Researcher: A lone lysine sits in a loop at this site, beside a stretch rich in leucine and isoleucine. The target is a Trm112 family protein from Xanthomonadales: MLNPQLLDILCCPTSKVPLRLLRADELAAVNHALAQQAGDGSTPPAWEAGLVTRDRRTLYRIDAGIPVLLVDAALAVADIARFPEA

The starting binder is a nanobody, numbered sequentially along its chain: QVKLQESGGGLVQPGGSLRLSCASSVPVSSLMFIGWYRQAPGKQRELVAGINDVGITKYADSVKGRFTISRDDAKNTVFLQMNSLTTEDTAVYYCNALRLPDGDLLQYWGQGTQVTVSS

Here is the predicted structure of the unmutated complex.
């Protein structure tokens, strides 16, 4: 498990914008959007926690306390309906 | 596999200074994070200072203004300049690095170097 104090020093691997932990309302919006994406018959697992870039554009999940900082696994905030205001 | 080797620890009087070094077997610019933790007897290991791959630094509140982390990419080494030392700084200091190969966040530790601040 990653030391939580390090979360605010980590940056997006592509844009290098610093990351922060998703609030509960933001995480709920992400999970609502994920539940809507079952078009191929598979349901993606709900996120237990997540990160967003400080410019509020890009999302990454946290699996078992470990950030998944993969470009291919990232979500765009623009694709999340009703993502809460800052 | 990343190997980290600390050096520069020792015995110093209160008010003194030490400079710790952490040599990395890979380019330090390729590490998402590299920095220092410390562990005093009977206490948990705590973050002291760190620097990420773009040069952003983080310090524990207890060391701000006294300690400075720096990175020498040509030498693959990270330095911790420790000034105005007190007995509360006595601990084993560990180099720590995070690497993100293919999205798997991997953590590496050095073996530690003892810093003792005593009259």
């Amino acid at each position: 498990m990653l030391n939580p104090q390090l979360l605010d020093i980590l940056c997006c691997p592509t844009s290098k914008v610093p990351l922060r932990l998703l609030r509960a309302d933001e995480l709920a919006a992400v999970n609502h959007a994920l539940a809507q994406q079952a078009g191929d018959g598979s349901t993606p697992p709900a996120w237990e926690a997540g990160l967003v870039t400080r410019d509020r554009r890009t999302l990454y999940r946290i699996d078992a306390g470990i950030p998944v900082l993969l470009v291919d696994a990232a979500l765009a905030v623009a694709d999340i309906a009703r993502f809460p205001e800052a | 596999q990343v190997k980290l080797q600390e050096s520069g620890g020792g015995l110093v009087q209160p008010g003194g200074s030490l400079r710790l070094s952490c040599a990395s077997s890979v380019p330090v610019s390729s590490l998402m994070f590299i920095g220092w933790y410390r562990q005093a007897p009977g206490k948990q290991r705590e973050l002291v200072a760190g620097i990420n791959d773009v040069g952003i630094t983080k310090y524990a509140d207890s060391v701000k203004g006294r300690f400075t982390i720096s990175r020498d990419d040509a030498k693959n080494t990270v330095f911790l300049q420790m000034n105005s030392l007190t007995t509360e700084d006595t601990a084993v200091y560990y180099c720590n690095a995070l690497r993100l190969p293919d999205g798997d966040l991997l953590q590496y530790w050095g073996q530690g170097t003892q810093v003792t601040v005593s009259s």

Modeller: Every structure and binding outcome here is computed, and none is measured. The starting nanobody has no reliable placement on the target. Each candidate is compared with the parent sequence, the best design so far.

Researcher: Summarise the predicted binding consequence of D53Y in CDR2.

Modeller: Reduced binding. An acid becomes an aromatic ring, but neither version docks convincingly, so contacts cannot explain the loss.

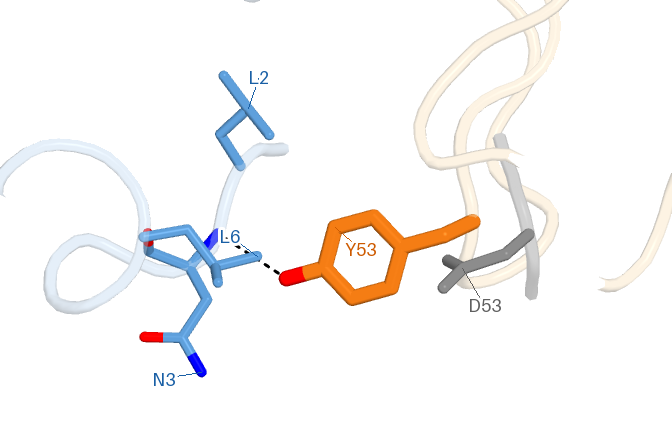
D53Y near target Leu2, Asn3 and Leu6, with the old binder laid onto the new pose, the old side chain gray, the new orange and target residues blue. Dashes in these pictures mark polar contacts in a single prediction; only those that persist from model to model count as bonds in the text.

Researcher: What does L98F in CDR3 do to binding?

Modeller: It weakens predicted binding. The side chain grows bulkier, and the nanobody's placement remains uncertain.

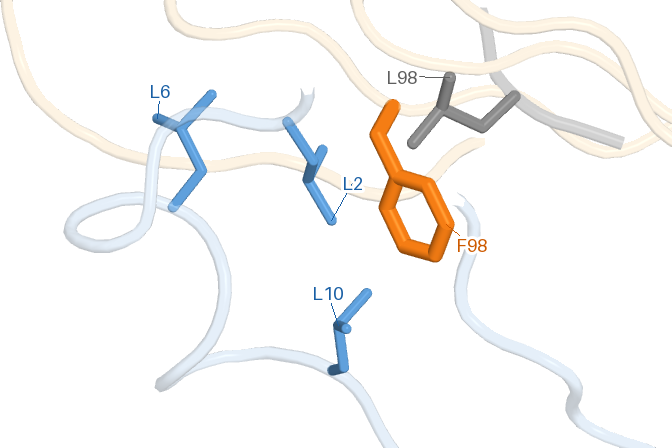
L98F with target Leu2, Leu6 and Leu10.

Researcher: Is a candidate with G50L in CDR2 and L100I in CDR3 stronger or weaker?

Modeller: Weaker, by prediction. One change adds a hydrophobic side chain and the other shifts a branch point, with no dependable pose to interpret either.

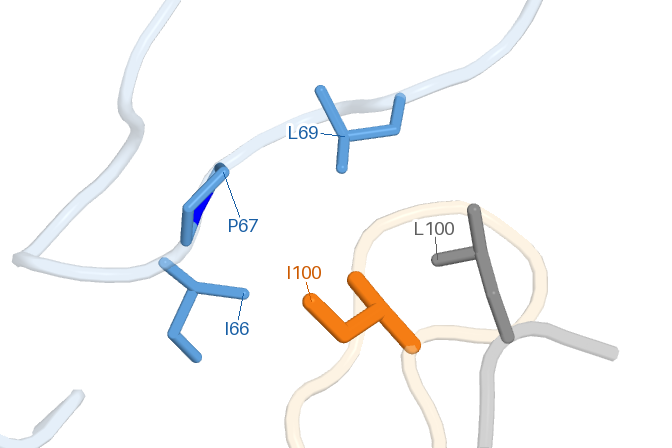
L100I with target Ile66, Pro67 and Leu69.

Researcher: Summarise the effect of K58R in CDR2 with L100V.

Modeller: Reduced binding is predicted. Arginine keeps the positive charge and valine shortens the side chain, but docking is still unresolved. The starting sequence stays the parent.

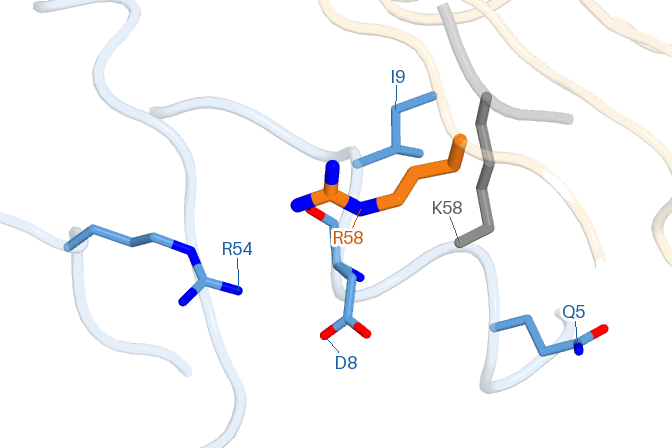
K58R with target Gln5, Asp8, Ile9 and Arg54.

Researcher: What does Q107E in CDR3 do?

Modeller: It greatly strengthens predicted binding, and this becomes the parent sequence. The nanobody now settles onto the target. Its Glu107 makes no consistent contact there, so the benefit of the added negative charge may be indirect.

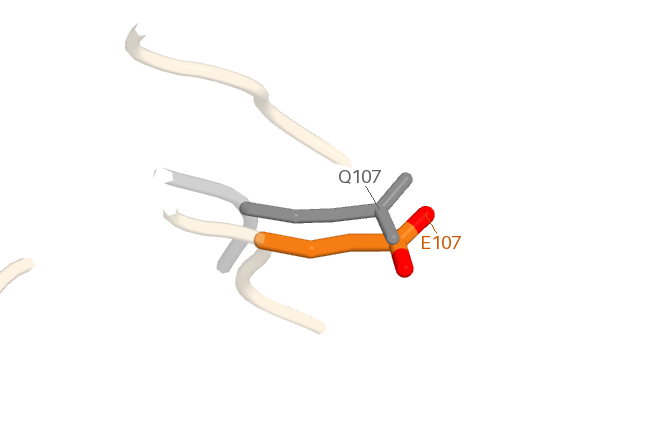
Q107E, with no target residue close enough to draw.

Researcher: Is G103Y in CDR3 stronger or weaker than that parent?

Modeller: Weaker in the model. Glycine grazes target Ile66, Pro67, Val68 and Leu70, while tyrosine packs against Leu70 alone. Binder Leu98 gains packing on target Leu2, but binder Leu47 and Ile56 lose theirs on target Gln5 and Ile9, respectively. The ring may shift the whole nanobody.

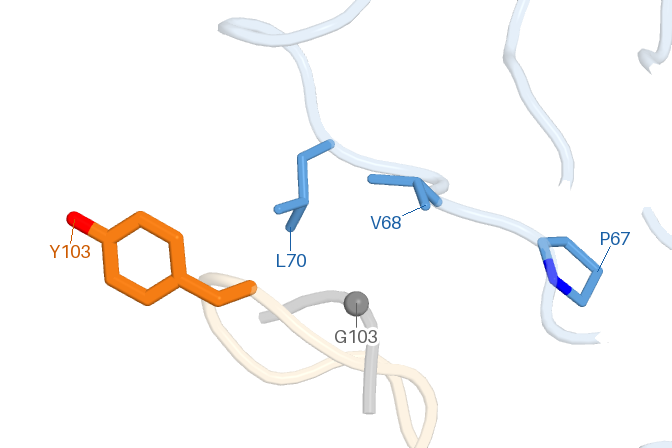
G103Y with target Pro67, Val68 and Leu70.

Researcher: Summarise the consequence of V54T in CDR2 with L98M.

Modeller: Essentially unaltered predicted binding, so the parent stays. Threonine rests against target Lys16 as the similarly shaped valine does. Methionine turns a light touch on target Leu2 and Leu6 into packing, without a net gain for the pair.

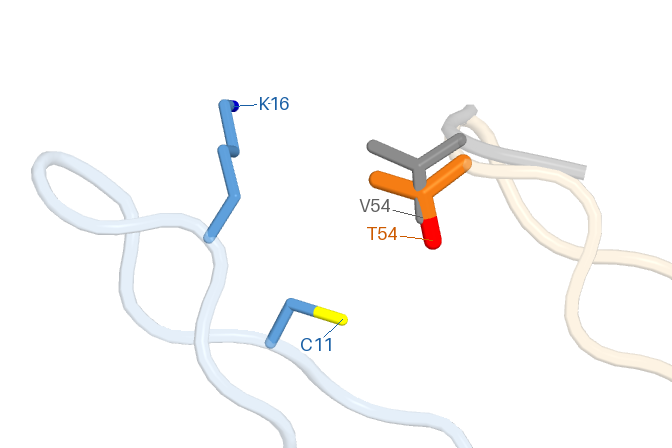
V54T with target Cys11 and Lys16.

Researcher: What do F33N in CDR1 and L100E do together?

Modeller: They sharply weaken predicted binding. In the parent, Phe33 packs against target Leu6 and Ile9, and Leu100 against target Leu69. With both replaced, the reliable pose disappears. Polar groups probably suit these greasy surfaces poorly, though neither change is isolated.

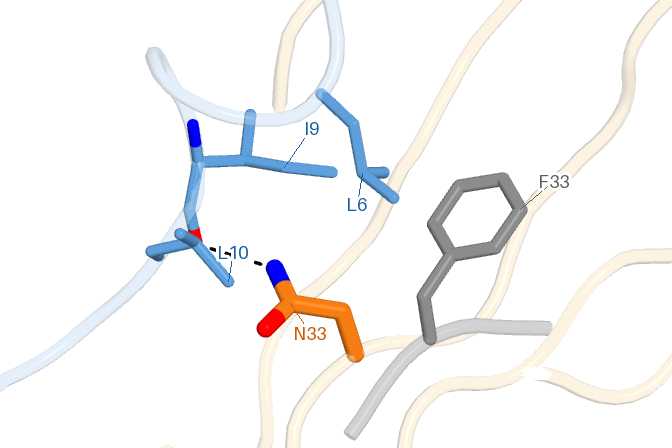
F33N with target Leu6, Ile9 and Leu10.

Researcher: Is V54M stronger or weaker?

Modeller: Neither, it is predicted about on par and is not kept. The longer methionine retains target Lys16 and also reaches Cys11, which apparently adds little.

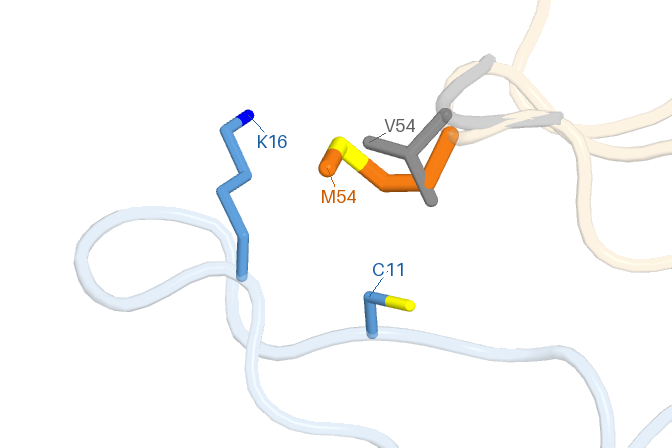
V54M with target Cys11 and Lys16.

Researcher: Summarise the effect of T57E in CDR2 with R99L in CDR3.

Modeller: Enhanced predicted binding, and both changes enter the parent sequence. Binder position 57 only brushes target Ile9 before and after, and position 99 has no lasting contact either way. Both changes make the nanobody more negative, as Q107E does, but contacts do not explain the gain.

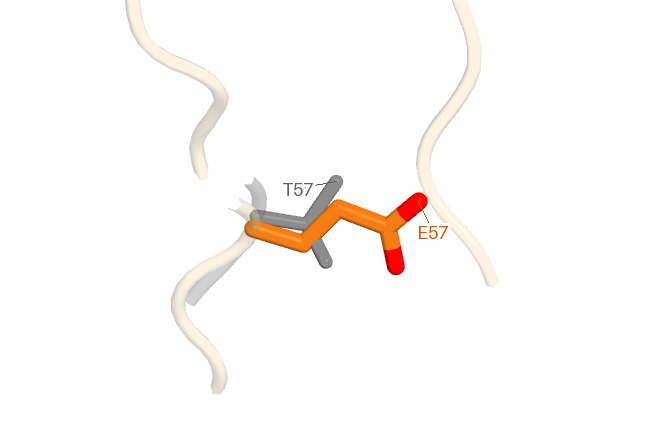
T57E, with no target residue within drawing range.

Researcher: What does L100I with L105M in CDR3 do?

Modeller: It weakens modelled binding. Methionine keeps leucine's packing on target Met1, Leu2 and Ile66. Binder Leu100 lightly touches target Leu10, Ile66, Pro67 and Leu69, whereas isoleucine brushes only Leu69. Binder Ile56 also loses its packing on target Ile9. Side-chain shape may matter, even between equally hydrophobic residues.

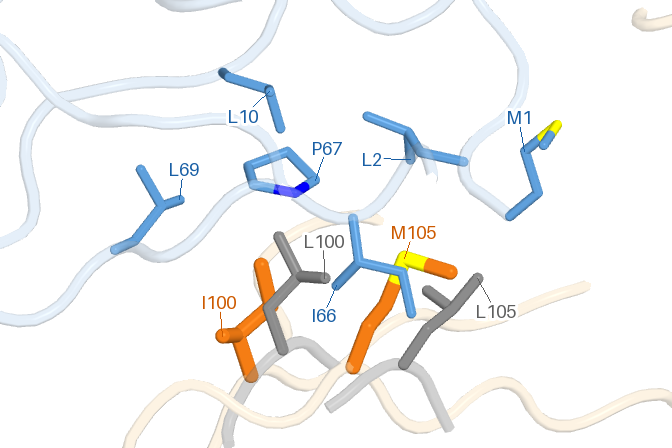
L105M and L100I with target Met1, Leu2, Leu10, Ile66, Pro67 and Leu69.

Researcher: Is V54D with L98F stronger or weaker?

Modeller: Much weaker, by prediction. The parent's Val54 packs on target Lys16 and its Leu98 skims target Leu2 and Leu6, but the candidate has no trustworthy pose. An acid beside a lysine is no guarantee of a salt bridge. L98F also fares poorly alone, so the aspartate cannot be singled out.

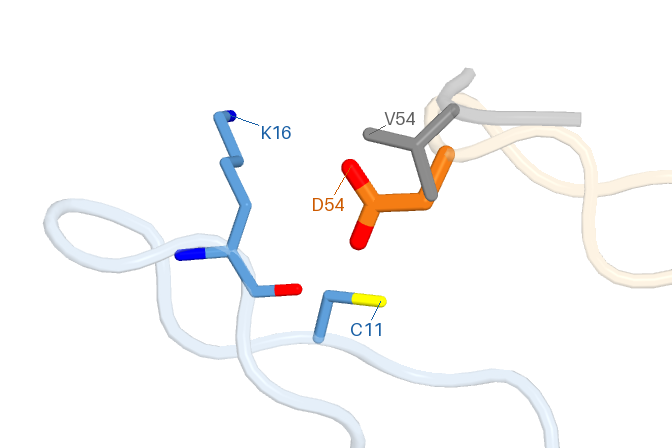
V54D laid onto the parent's pose, with target Cys11 and Lys16.

Researcher: Summarise the consequence of N52L in CDR2 with G103R.

Modeller: Greatly reduced predicted binding, with no settled placement. Binder Asn52 hydrogen-bonds to the backbone of target Ile9, which a leucine side chain cannot do. Arginine brings bulk and charge where glycine skims target Ile66, Pro67 and Leu70. Either could be responsible.

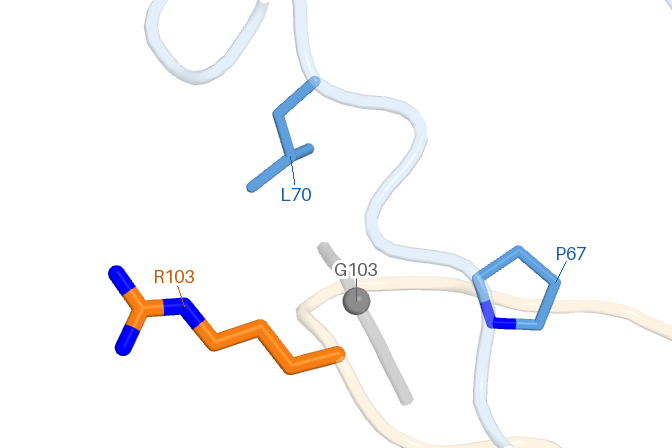
G103R laid onto the parent's pose, with target Pro67 and Leu70.

Researcher: What does G50M with L98A do?

Modeller: It strengthens predicted binding, and both are carried forward. Glycine has no stable contact, whereas methionine packs on target Leu6 and Ile9. Alanine gives up leucine's faint touch on target Leu2 and Leu6. Binder Phe33 gains target Leu2 and Leu10, and binder Met32 moves from target Leu10 to Leu69. Redistributing bulk may seat the hydrophobic face better, but the credit belongs to the pair.

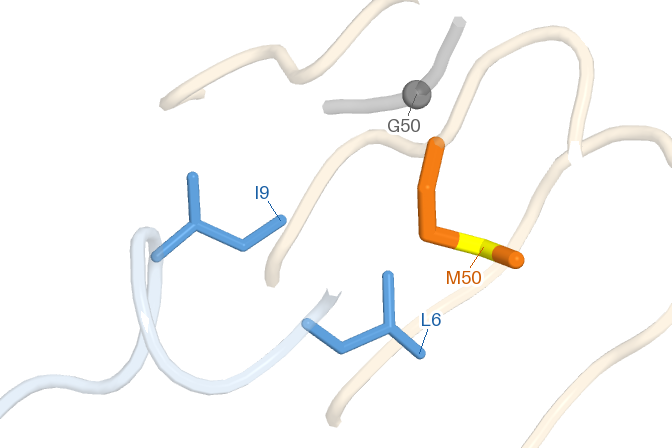
G50M with target Leu6 and Ile9.

Researcher: Is D104E in CDR3 stronger or weaker?

Modeller: Neither, predicted binding is about level and the parent stays. Both acids just graze target Ile66, so the extra length seems unimportant.

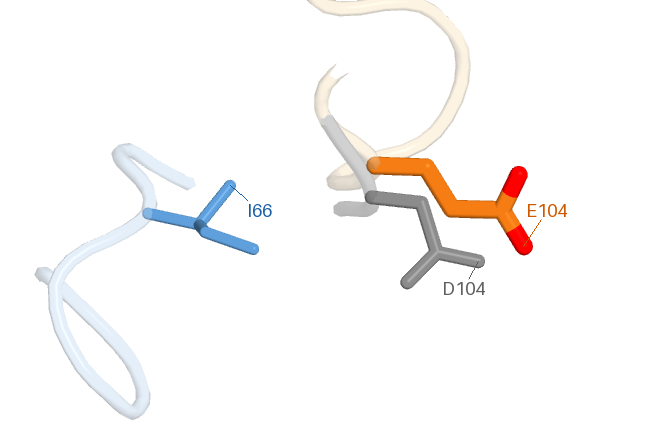
D104E with target Ile66.

Researcher: Summarise the effect of I56P in CDR2 with G103Y.

Modeller: Greatly reduced binding is predicted, and docking becomes uncertain. The parent's Ile56 packs on target Ile9, and its Gly103 skirts target Ile66, Val68 and Leu70. Proline may distort CDR2, adding to a tyrosine already unfavorable alone.

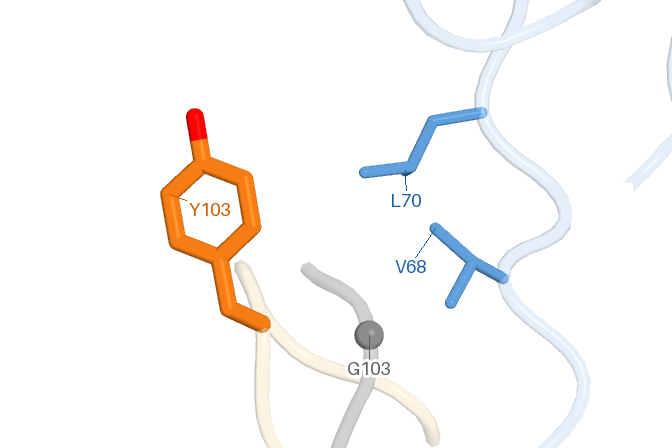
G103Y laid onto the parent's pose, with target Val68 and Leu70.

Researcher: What does I56W with L105Y do?

Modeller: It weakens predicted binding. Tryptophan keeps target Ile9 and adds Cys11 and Pro18, while tyrosine retains target Met1, Leu2 and Ile66. The wider contact does not explain the loss, though the rings may fit less comfortably.

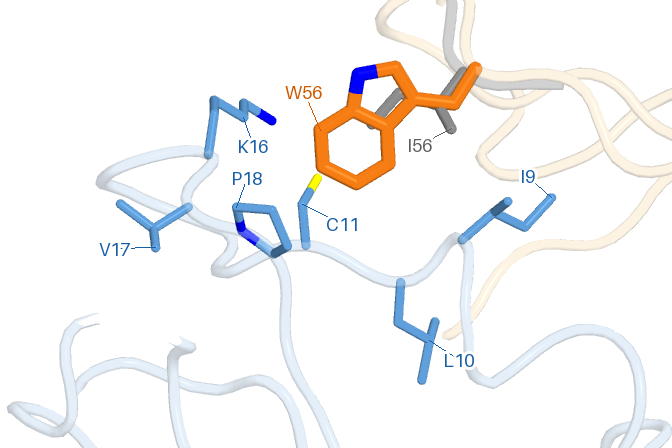
I56W with target Ile9, Cys11, Lys16 and Pro18.

Researcher: Is F33Y with D104Y stronger or weaker?

Modeller: Weaker in the prediction. Binder Tyr33 covers target Leu2, Leu6, Ile9 and Leu10 just as phenylalanine does, while Tyr104 loses the slight touch on target Ile66. Binder Ile56 gains target Pro18, and binder Leu100 trades target Pro67 for Leu69. Placing a hydroxyl among hydrophobic residues, or removing a negative charge, could be the cost.

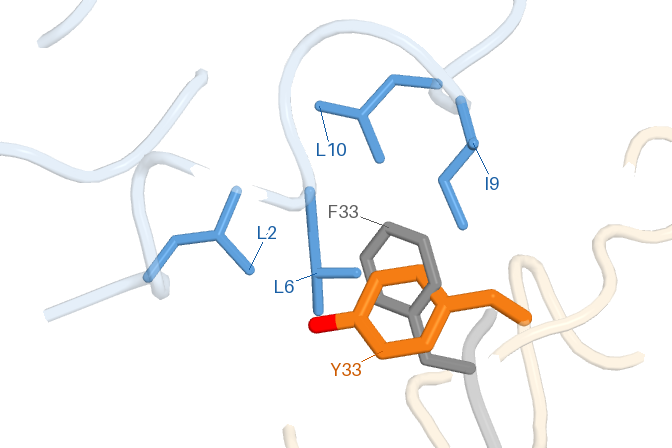
F33Y with target Leu2, Leu6, Ile9 and Leu10.

Researcher: Which design is best overall?

Modeller: The one carrying G50M, T57E, L98A, R99L and Q107E: QVKLQESGGGLVQPGGSLRLSCASSVPVSSLMFIGWYRQAPGKQRELVAMINDVGIEKYADSVKGRFTISRDDAKNTVFLQMNSLTTEDTAVYYCNAALLPDGDLLEYWGQGTQVTVSS

It is predicted to bind far better than the start, with moderate confidence in its interface.

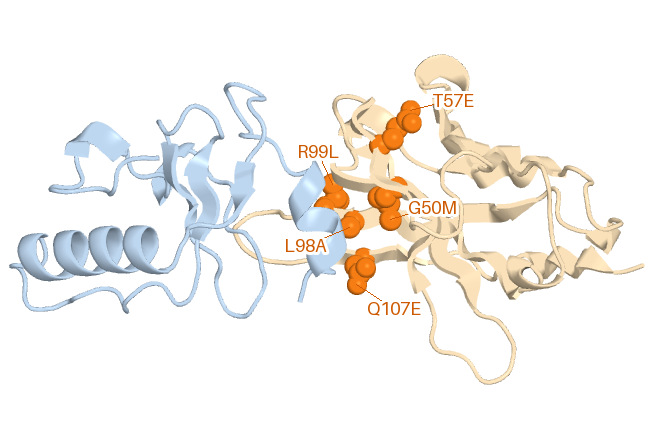
The final complex, with the target pale blue, the binder pale orange and side chains differing from the start as orange spheres.

Researcher: What does this target want from a binder?

Modeller: The predictions favor hydrophobic cover over target Leu2, Leu6, Ile9 and Leu10, centered on binder Phe33 and supported by Met50, Ile56 and framework Leu47. Binder Met32, Leu100 and Leu105 extend it to target Leu69, Pro67 and the Met1, Leu2 and Ile66 cluster, respectively.

Polar partners complete the modelled interface. Binder Tyr37 hydrogen-bonds to target Asn3, and binder Asn52 to the target's Ile9 backbone. Binder Asp53 and Lys58 form salt bridges with target Lys16 and Asp8, respectively. Binder position 54 tolerates valine, threonine or methionine against that lysine.

The predictions also favor glycine at binder position 103, glutamate at 107, and methionine at 50 paired with alanine at 98. They disfavor bulk at 103 and phenylalanine at 98. On evidence from paired changes only, they also discourage polar groups at 33 and 100, large rings at 56 and 105, proline at 56, and giving up the hydrogen bond at 52.